# Recognition of a bacterial CBS domain-containing protein by a nanobody

The starting design is a 124-residue nanobody that lies against a patch of strands and loops on its target, a bacterial CBS domain-containing protein. All structures here are computed, so every effect on binding is a prediction rather than a measurement.

Target sequence: MMLSTTVTVRQILEQKGTAAHAVAPTVSVLDALTLMAKQDIGSVLVIENERLVGIFTERDYARKLALKGLTSRDATVGDLMTPNVCTVTPTHTIEAVMNIMTENRFRHLPVVEHGRIAGIVTIGDVVKAVIDLQEKTINHLSNYIAGDLTT

Starting nanobody: EVQLVESGGGLVQPGGSLRLSCAASGFTFSNFGMGWFRQAPGQEREFVAWISGNGGSTDYSDSAKGRFTISRDNAKNTVYLQMNSLKPEDTGVYFCAAIFYRGVGGTIEQREYWGQGTQVTVSS

The predicted pose of the binder on its target:
């Protein structure tokens, strides 16, 4: 049985959707969290002066707000965001993405294709893809064994 | 205003080489990634190569990989495409592009600026 099928970021985006959400760095942390809650997402991209400058995550909020002594109304996304975050392309494999995430301790990566923002991939997306692949493999092996027994 | 002006196209024999240039103005060049796209007659414009603002990251289409090299000179506000081992299927108009992002209120808008293009013809 061939188990060499490689799941890519493109396949994840096809299942998850390609929508990405963004705010300016001057947006309050409260407004960014409100957007994230309404969209049921854990991160937003940060765009300033027509370029991608970072990513703001719930983890940034949880870790950084208290240490700065600010409230979510008073802090801006620019105060707490992860600047200069690396990006991946739709052709990256889930293995490559996992390596980038573990090496840099990132849980969210912007996806950029040919200079265009194509979406965001998360560790949850990667985990789901791995689980789905393993279930698919188990089903193929079960069907092969069942077919073998009936012949 | 954003302006992109391509040059360096021409007629070349299969196996030959060309170097395309794209002079950029109207924006802070080093802040933005730049790309090359091409369009053959009767076909949609296709991606060729892309380079990040600081030049540290590049991306190539499958057809360009190994034969084409994108580079930039931020002091001259110019991006280049070195094309080697040219084939007849590389024939087309080559466009330089810059992509700018706007994001307020949660939605991302992406604006593309294109040059006029430079013709590359590969034939015997």
């Amino acid at each position: 049985m061939m188990l060499s099928t490689t799941v890519t970021v493109r396949q994840i985006l096809e299942q998850k959707g390609t929508a990405a959400h963004a705010v300016a760095p001057t947006v309050s942390v409260l407004d960014a969290l409100t957007l994230m809650a309404k969209q049921d997402i854990g991160s937003v991209l940060v765009i300033e002066n027509e370029r991608l400058v970072g990513i703001f995550t719930e983890r940034d909020y949880a870790r950084k707000l208290a240490l700065k002594g600010l409230t979510s109304r008073d802090a801006t996304v620019g105060d707490l965001m992860t600047p200069n975050v690396c990006t991946v392309t739709p052709t990256h494999t889930i293995e490559a993405v996992m390596n980038i995430m573990t090496e840099n301790r990132f849980r969210h990566l912007p996806v950029v294709e040919h200079g265009r923002i194509a979406g965001i991939v998360t560790i949850g997306d990667v985990v789901k893809a791995v689980i789905d692949l393993q279930e698919k493999t188990i089903n193929h092996l079960s069907n092969y064994i069942a077919g073998d027994l009936t012949t | 205003e954003v302006q992109l002006v391509e040059s360096g196209g021409g007629l070349v024999q299969p196996g030959g080489s060309l170097r395309l240039s794209c002079a950029a103005s109207g924006f802070t060049f080093s802040n933005f990634g730049m790309g090359w796209f091409r369009q053959a007659p009767g076909q949609e414009r296709e991606f060729v190569a892309w380079i990040s603002g600081n030049g540290g990251s590049t991306d190539y289409s499958d057809s360009a990989k190994g034969r084409f090299t994108i580079s930039r000179d931020n002091a001259k506000n110019t991006v280049y495409l070195q094309m080697n081992s040219l084939k007849p299927e590389d024939t087309g108009v080559y466009f330089c592009a810059a992509i700018f992002y706007r994001g307020v209120g949660g939605t991302i808008e992406q604006r593309e600026y294109w040059g006029q293009g430079t013709q590359v013809t590969v034939s015997s």

Numbering is sequential along each chain and follows no antibody scheme. The binder's third complementarity-determining region, CDR3, supplies most of the interface. Its Tyr101 and Ile108 rest on target Ile47 and Ile117, while its Arg102 and Glu112 form salt bridges with target Glu50 and Arg116, respectively. CDR1 meets target Glu50 and Arg51, and framework residues Phe47 and Trp50 meet target His114. Each round mutates the parent sequence, meaning the best nanobody so far, and is judged against it.

## CDR3 and the framework beside the target's loops

Round 1 combines Phe100Tyr and Gln110Tyr. Binder Phe100 lies against target Glu50, while Gln110 touches target Arg116 and Ile117 and hydrogen-bonds to the latter's backbone. The predicted verdict is that the pair destabilizes binding. No reliable pose emerges, and the loss cannot be assigned to either mutation alone.

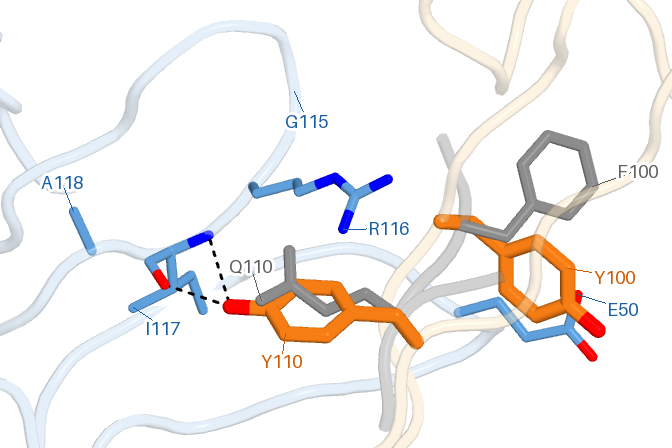
Phe100Tyr and Gln110Tyr near target Glu50, Arg116 and Ile117, with old side chains gray, new ones orange and target residues blue. In every panel, a dashed line is a polar contact in that particular model; the description keeps to bonds found in a majority of the models.

Round 2 makes Trp50Gln, replacing a framework ring that covers target loop residues His114 and Gly115. The mutation leaves the nanobody a weaker predicted binder, with no well-defined placement. A flexible amide probably cannot supply the flat surface that the indole offers this loop.

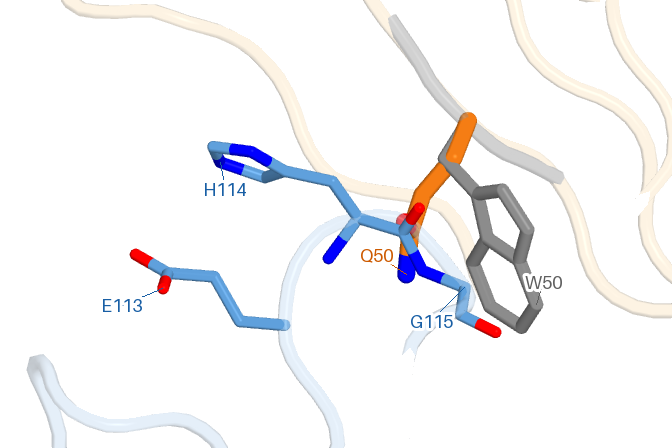
Trp50Gln laid onto the parent's pose, beside target Glu113, His114 and Gly115.

In round 3, Ile99Leu alters a side chain touching target Gly115 and Arg116, and Gly106Asp replaces a glycine whose backbone hydrogen-bonds to that of target Ala22. Together these CDR3 mutations are computed to disfavor binding, and the pose becomes uncertain. Aspartate may disturb the backbone pairing, although leucine's different branching could also contribute.

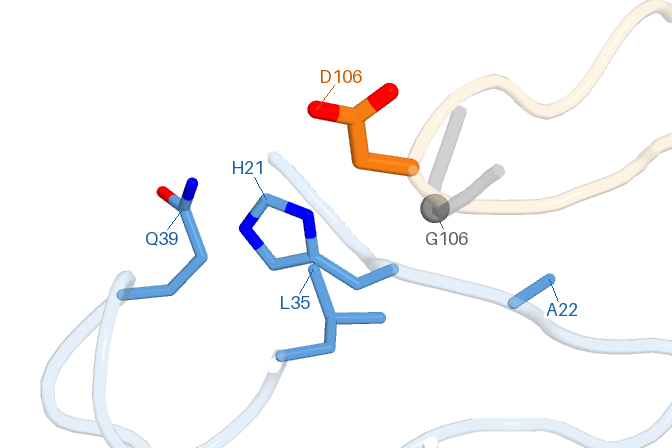
Gly106Asp with target His21, Ala22, Leu35 and Gln39.

Round 4 shortens the binder acid that pairs with target Arg116. Given Glu112Asp, the model expects essentially unaltered binding, and the parent sequence stays. The salt bridge survives. Binder Trp50 gains contact with target Val112, and binder Asp59 with target Thr89 and His114, while binder Ile99 leaves Arg116. The arginine appears to accommodate either length of acid.

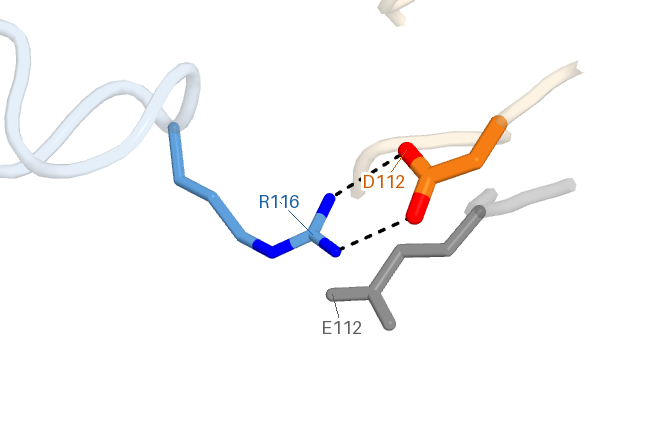
Glu112Asp opposite target Arg116.

Round 5 tries Trp50His at the framework ring over target His114 and Gly115. The model suggests little effect on recognition, and the mutation is not kept. Histidine touches the same residues. Like tryptophan, and unlike glutamine, it offers an aromatic ring bearing an NH group, which may be enough here.

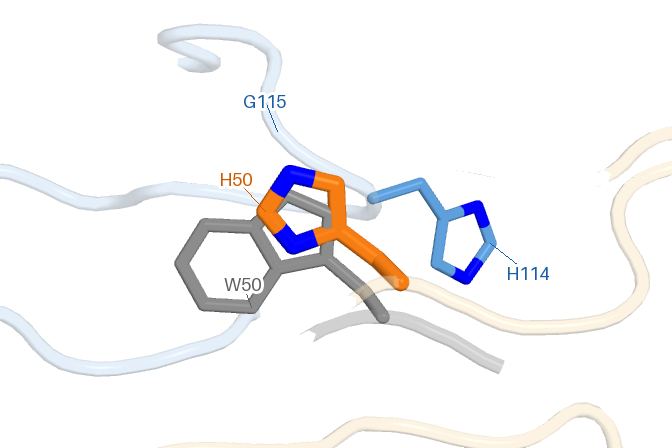
Trp50His beside target His114 and Gly115.

## The beginning of CDR3, between target Glu50 and Gly115

Round 6, Phe100Ala, removes the binder ring lying against target Glu50. The change is predicted to be neutral for binding and is not adopted. Alanine still reaches Glu50, and binder Tyr101 now packs there too, although CDR1 loses contact with target Arg51. The ring seems to bring little net benefit.

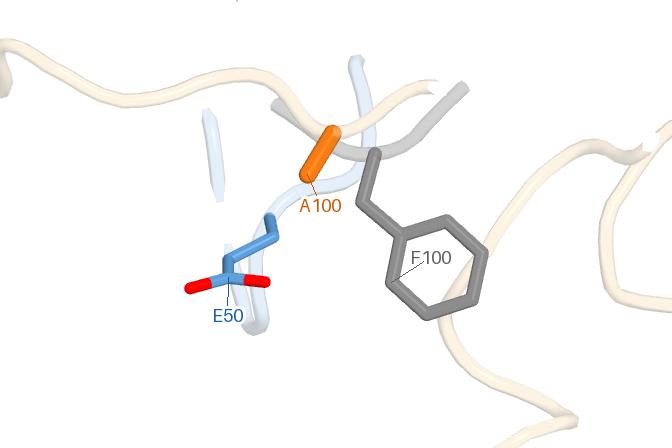
Phe100Ala next to target Glu50.

Round 7 introduces Ile99Asp where the binder meets target Gly115 and Arg116. The result is a weaker binder in the model, without a dependable pose. Despite the nearby arginine, stripping water from a carboxylate and giving up nonpolar packing probably cost more than any charge attraction returns.

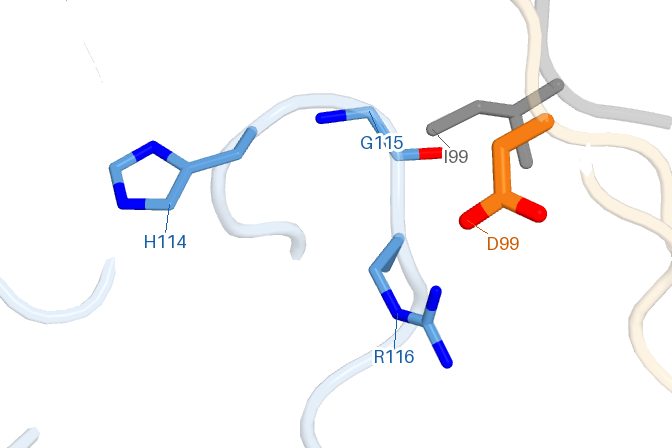
Ile99Asp with target His114, Gly115 and Arg116.

Round 8 makes Tyr101Phe. The binder's tyrosine sits among target Ile47, Arg51, Leu52, Gly115 and Ile117, hydrogen-bonding to the Gly115 backbone and pairing its own backbone with that of target Glu50. Removing the hydroxyl is predicted to favor binding, and Phe101 enters the parent sequence. The ring gives up Gly115, gains target Arg116 and keeps its other contacts. In this largely nonpolar site, the hydroxyl's hydrogen bond may not have repaid the cost of burying it.

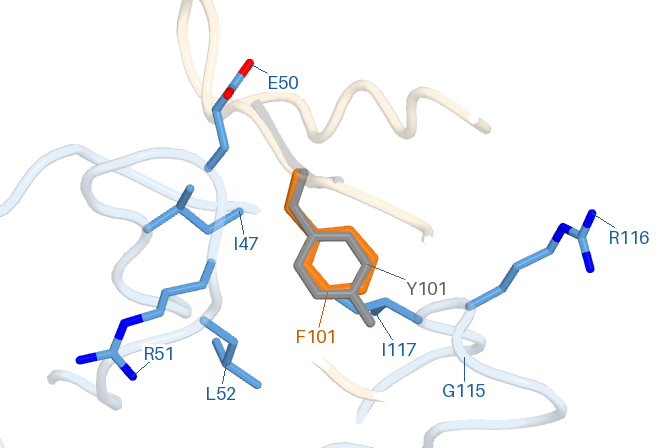
Tyr101Phe among target Ile47, Glu50, Arg51, Leu52, Gly115, Arg116 and Ile117.

Round 9 removes the neighboring binder side chain, which rests on target Glu50. Given Phe100Gly, the model expects improved binding, and the mutation is carried forward. Glycine only grazes Glu50, but binder Phe101 gains a backbone hydrogen bond to that residue. Binder Asn31 now meets target Asn49 and Glu50, while CDR1 releases target Arg51 and binder Ile108 releases target His21. Since alanine was neutral, albeit in the earlier parent, glycine's backbone freedom may matter more than small size alone.

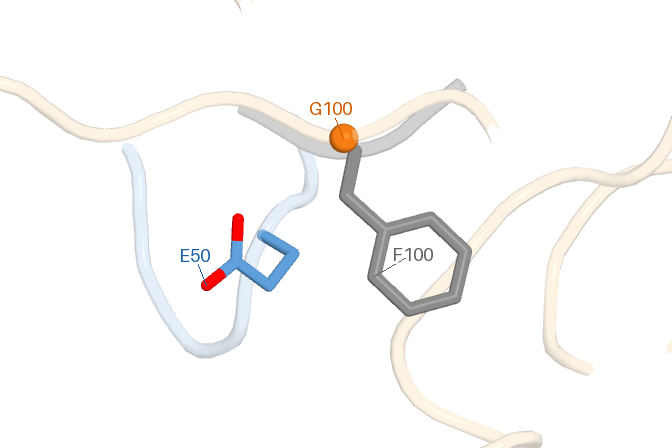
Phe100Gly next to target Glu50.

## The framework ring and the contacts flanking Phe101

Round 10 pairs Trp50Phe, at the ring covering target His114 and Gly115, with Gly100Asn, at the glycine skimming target Glu50. The model suggests that the pair hinders recognition. Binder Phe50 finds no consistent contact, Asn100 hardly reaches Glu50, and CDR1 loses its hold on target Asn49 and Glu50. Lost framework packing or a less flexible CDR3 could each be responsible.

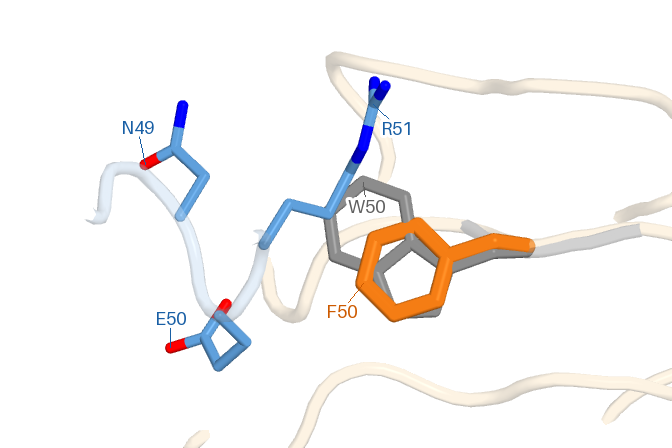
Trp50Phe with the parent laid onto the new pose, showing target Asn49, Glu50 and Arg51.

Round 11 makes Arg102Val. In the current parent sequence, this arginine only brushes target Ile47 and Glu50. The computed verdict is strongly destabilizing, with no credible pose. Such light contacts do not explain so large a loss. Positive charge near Glu50 may matter, or a β-branched residue may distort the loop.

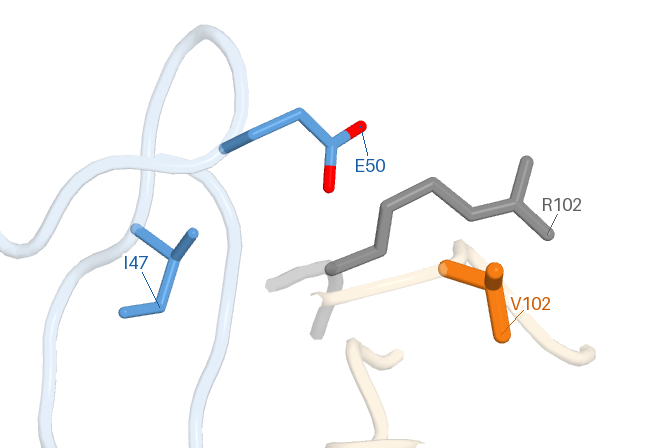
Arg102Val near target Ile47 and Glu50.

Round 12, Glu112Tyr, replaces the binder's salt-bridge partner for target Arg116. It leaves an about equally good predicted binder, so glutamate stays. Tyrosine scarcely meets the arginine, and the contacts gained in round 9 disappear. New packing may compensate, as binder Asp59, Phe101 and Val104 meet target His114, Leu52 and Val23, respectively.

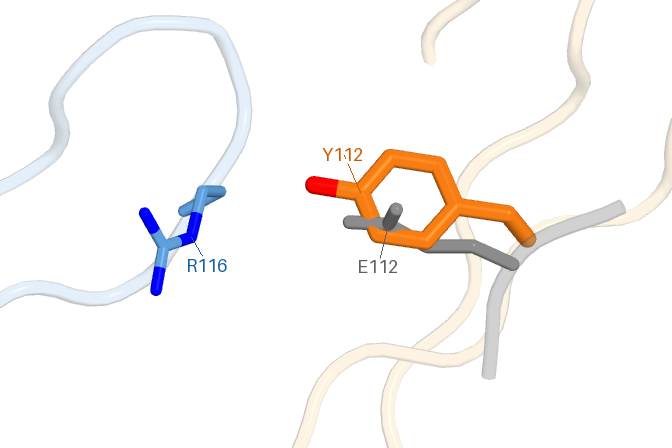
Glu112Tyr opposite target Arg116.

## CDR3 along the target's strands

Round 13 places Gly106Lys at the binder's backbone pairing with target Ala22. This mutation is predicted to disfavor binding strongly. The nanobody shifts: Lys106 forms a salt bridge with target Asp31, binder Ile108 takes over the Ala22 pairing, and CDR1 leaves target Asn49 and Glu50. The original arrangement probably needs glycine's compactness or flexibility, consistent with round 3, and the new salt bridge does not appear to offset the displacement.

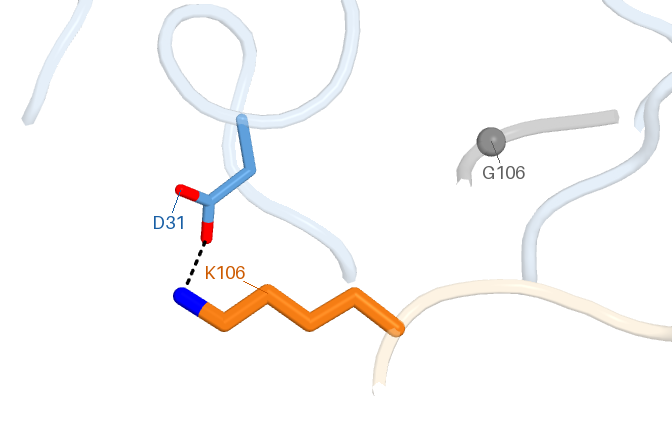
Gly106Lys and target Asp31, with the parent laid onto the new pose.

Round 14 changes the binder glutamine that lies against target Arg116. Given Gln110Tyr alone, the model expects greatly diminished binding and settles on no clear pose. A bulky ring may not fit against this strand. The same mutation could account for round 1, although the parent sequence differed there.

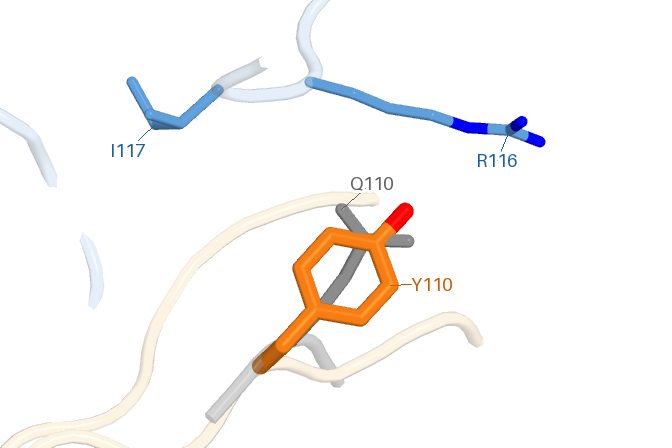
Gln110Tyr beside target Arg116 and Ile117.

Round 15 combines Arg102Lys and Gly103Ala. Both binder residues make only glancing contacts, the arginine with target Ile47 and Glu50 and the glycine with target Ala22 and Ile47. The model suggests that the pair enhances recognition, and both are kept. Lysine settles against Glu50, and alanine against target Ala22 and Val23. Retained charge and closer packing plausibly help, but the individual contributions cannot be separated.

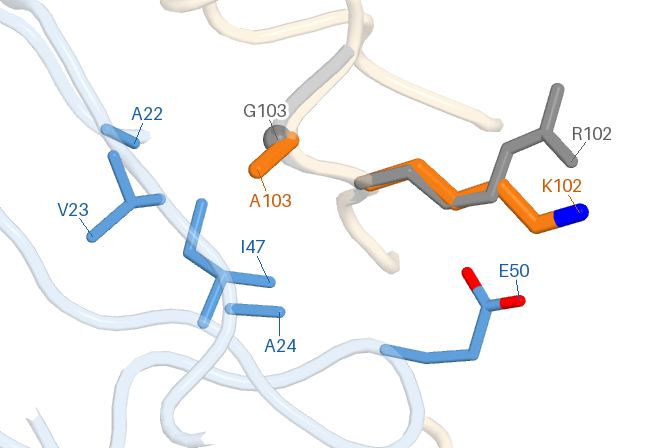
Arg102Lys and Gly103Ala with target Ala22, Val23, Ala24, Ile47 and Glu50.

## The assembled interface

The best design of the series carries Phe100Gly, Tyr101Phe, Arg102Lys and Gly103Ala. Its interface is modeled with confidence, and its predicted binding is far better than that of the starting design.

Final nanobody: EVQLVESGGGLVQPGGSLRLSCAASGFTFSNFGMGWFRQAPGQEREFVAWISGNGGSTDYSDSAKGRFTISRDNAKNTVYLQMNSLKPEDTGVYFCAAIGFKAVGGTIEQREYWGQGTQVTVSS

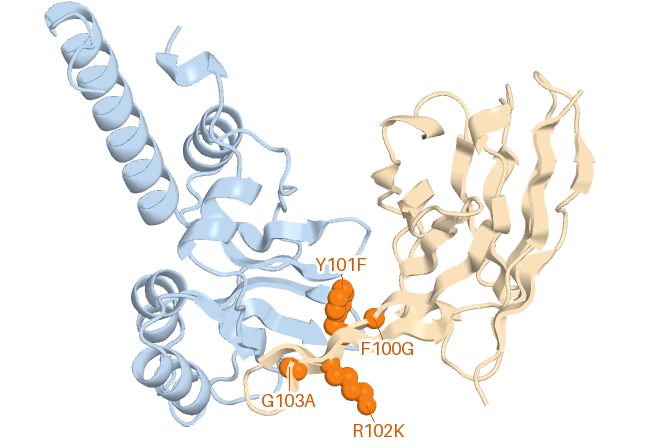
The final complex, with the target pale blue, the binder pale orange and side chains that differ from the start as orange spheres.

The predictions favor a nonpolar center, with binder Phe101 and Ile108 covering target Ile47 and Ile117. Beside target Glu50, they favor glycine at binder position 100 and a long, positive side chain at 102, best as lysine together with Ala103 against the target's Ala22 strand. Binder Gly106 maintains the backbone pairing with that strand. Target His114 and Gly115 accept tryptophan or histidine at binder position 50. Target Arg116 suits glutamine at binder position 110 and tolerates glutamate, aspartate or tyrosine at 112.

On the binder, the predictions argue against glutamine at 50, aspartate at 99, valine at 102, lysine at 106 and tyrosine at 110. Leu99 with Asp106, and Phe50 with Asn100, are disfavored as pairs, with their individual effects unresolved.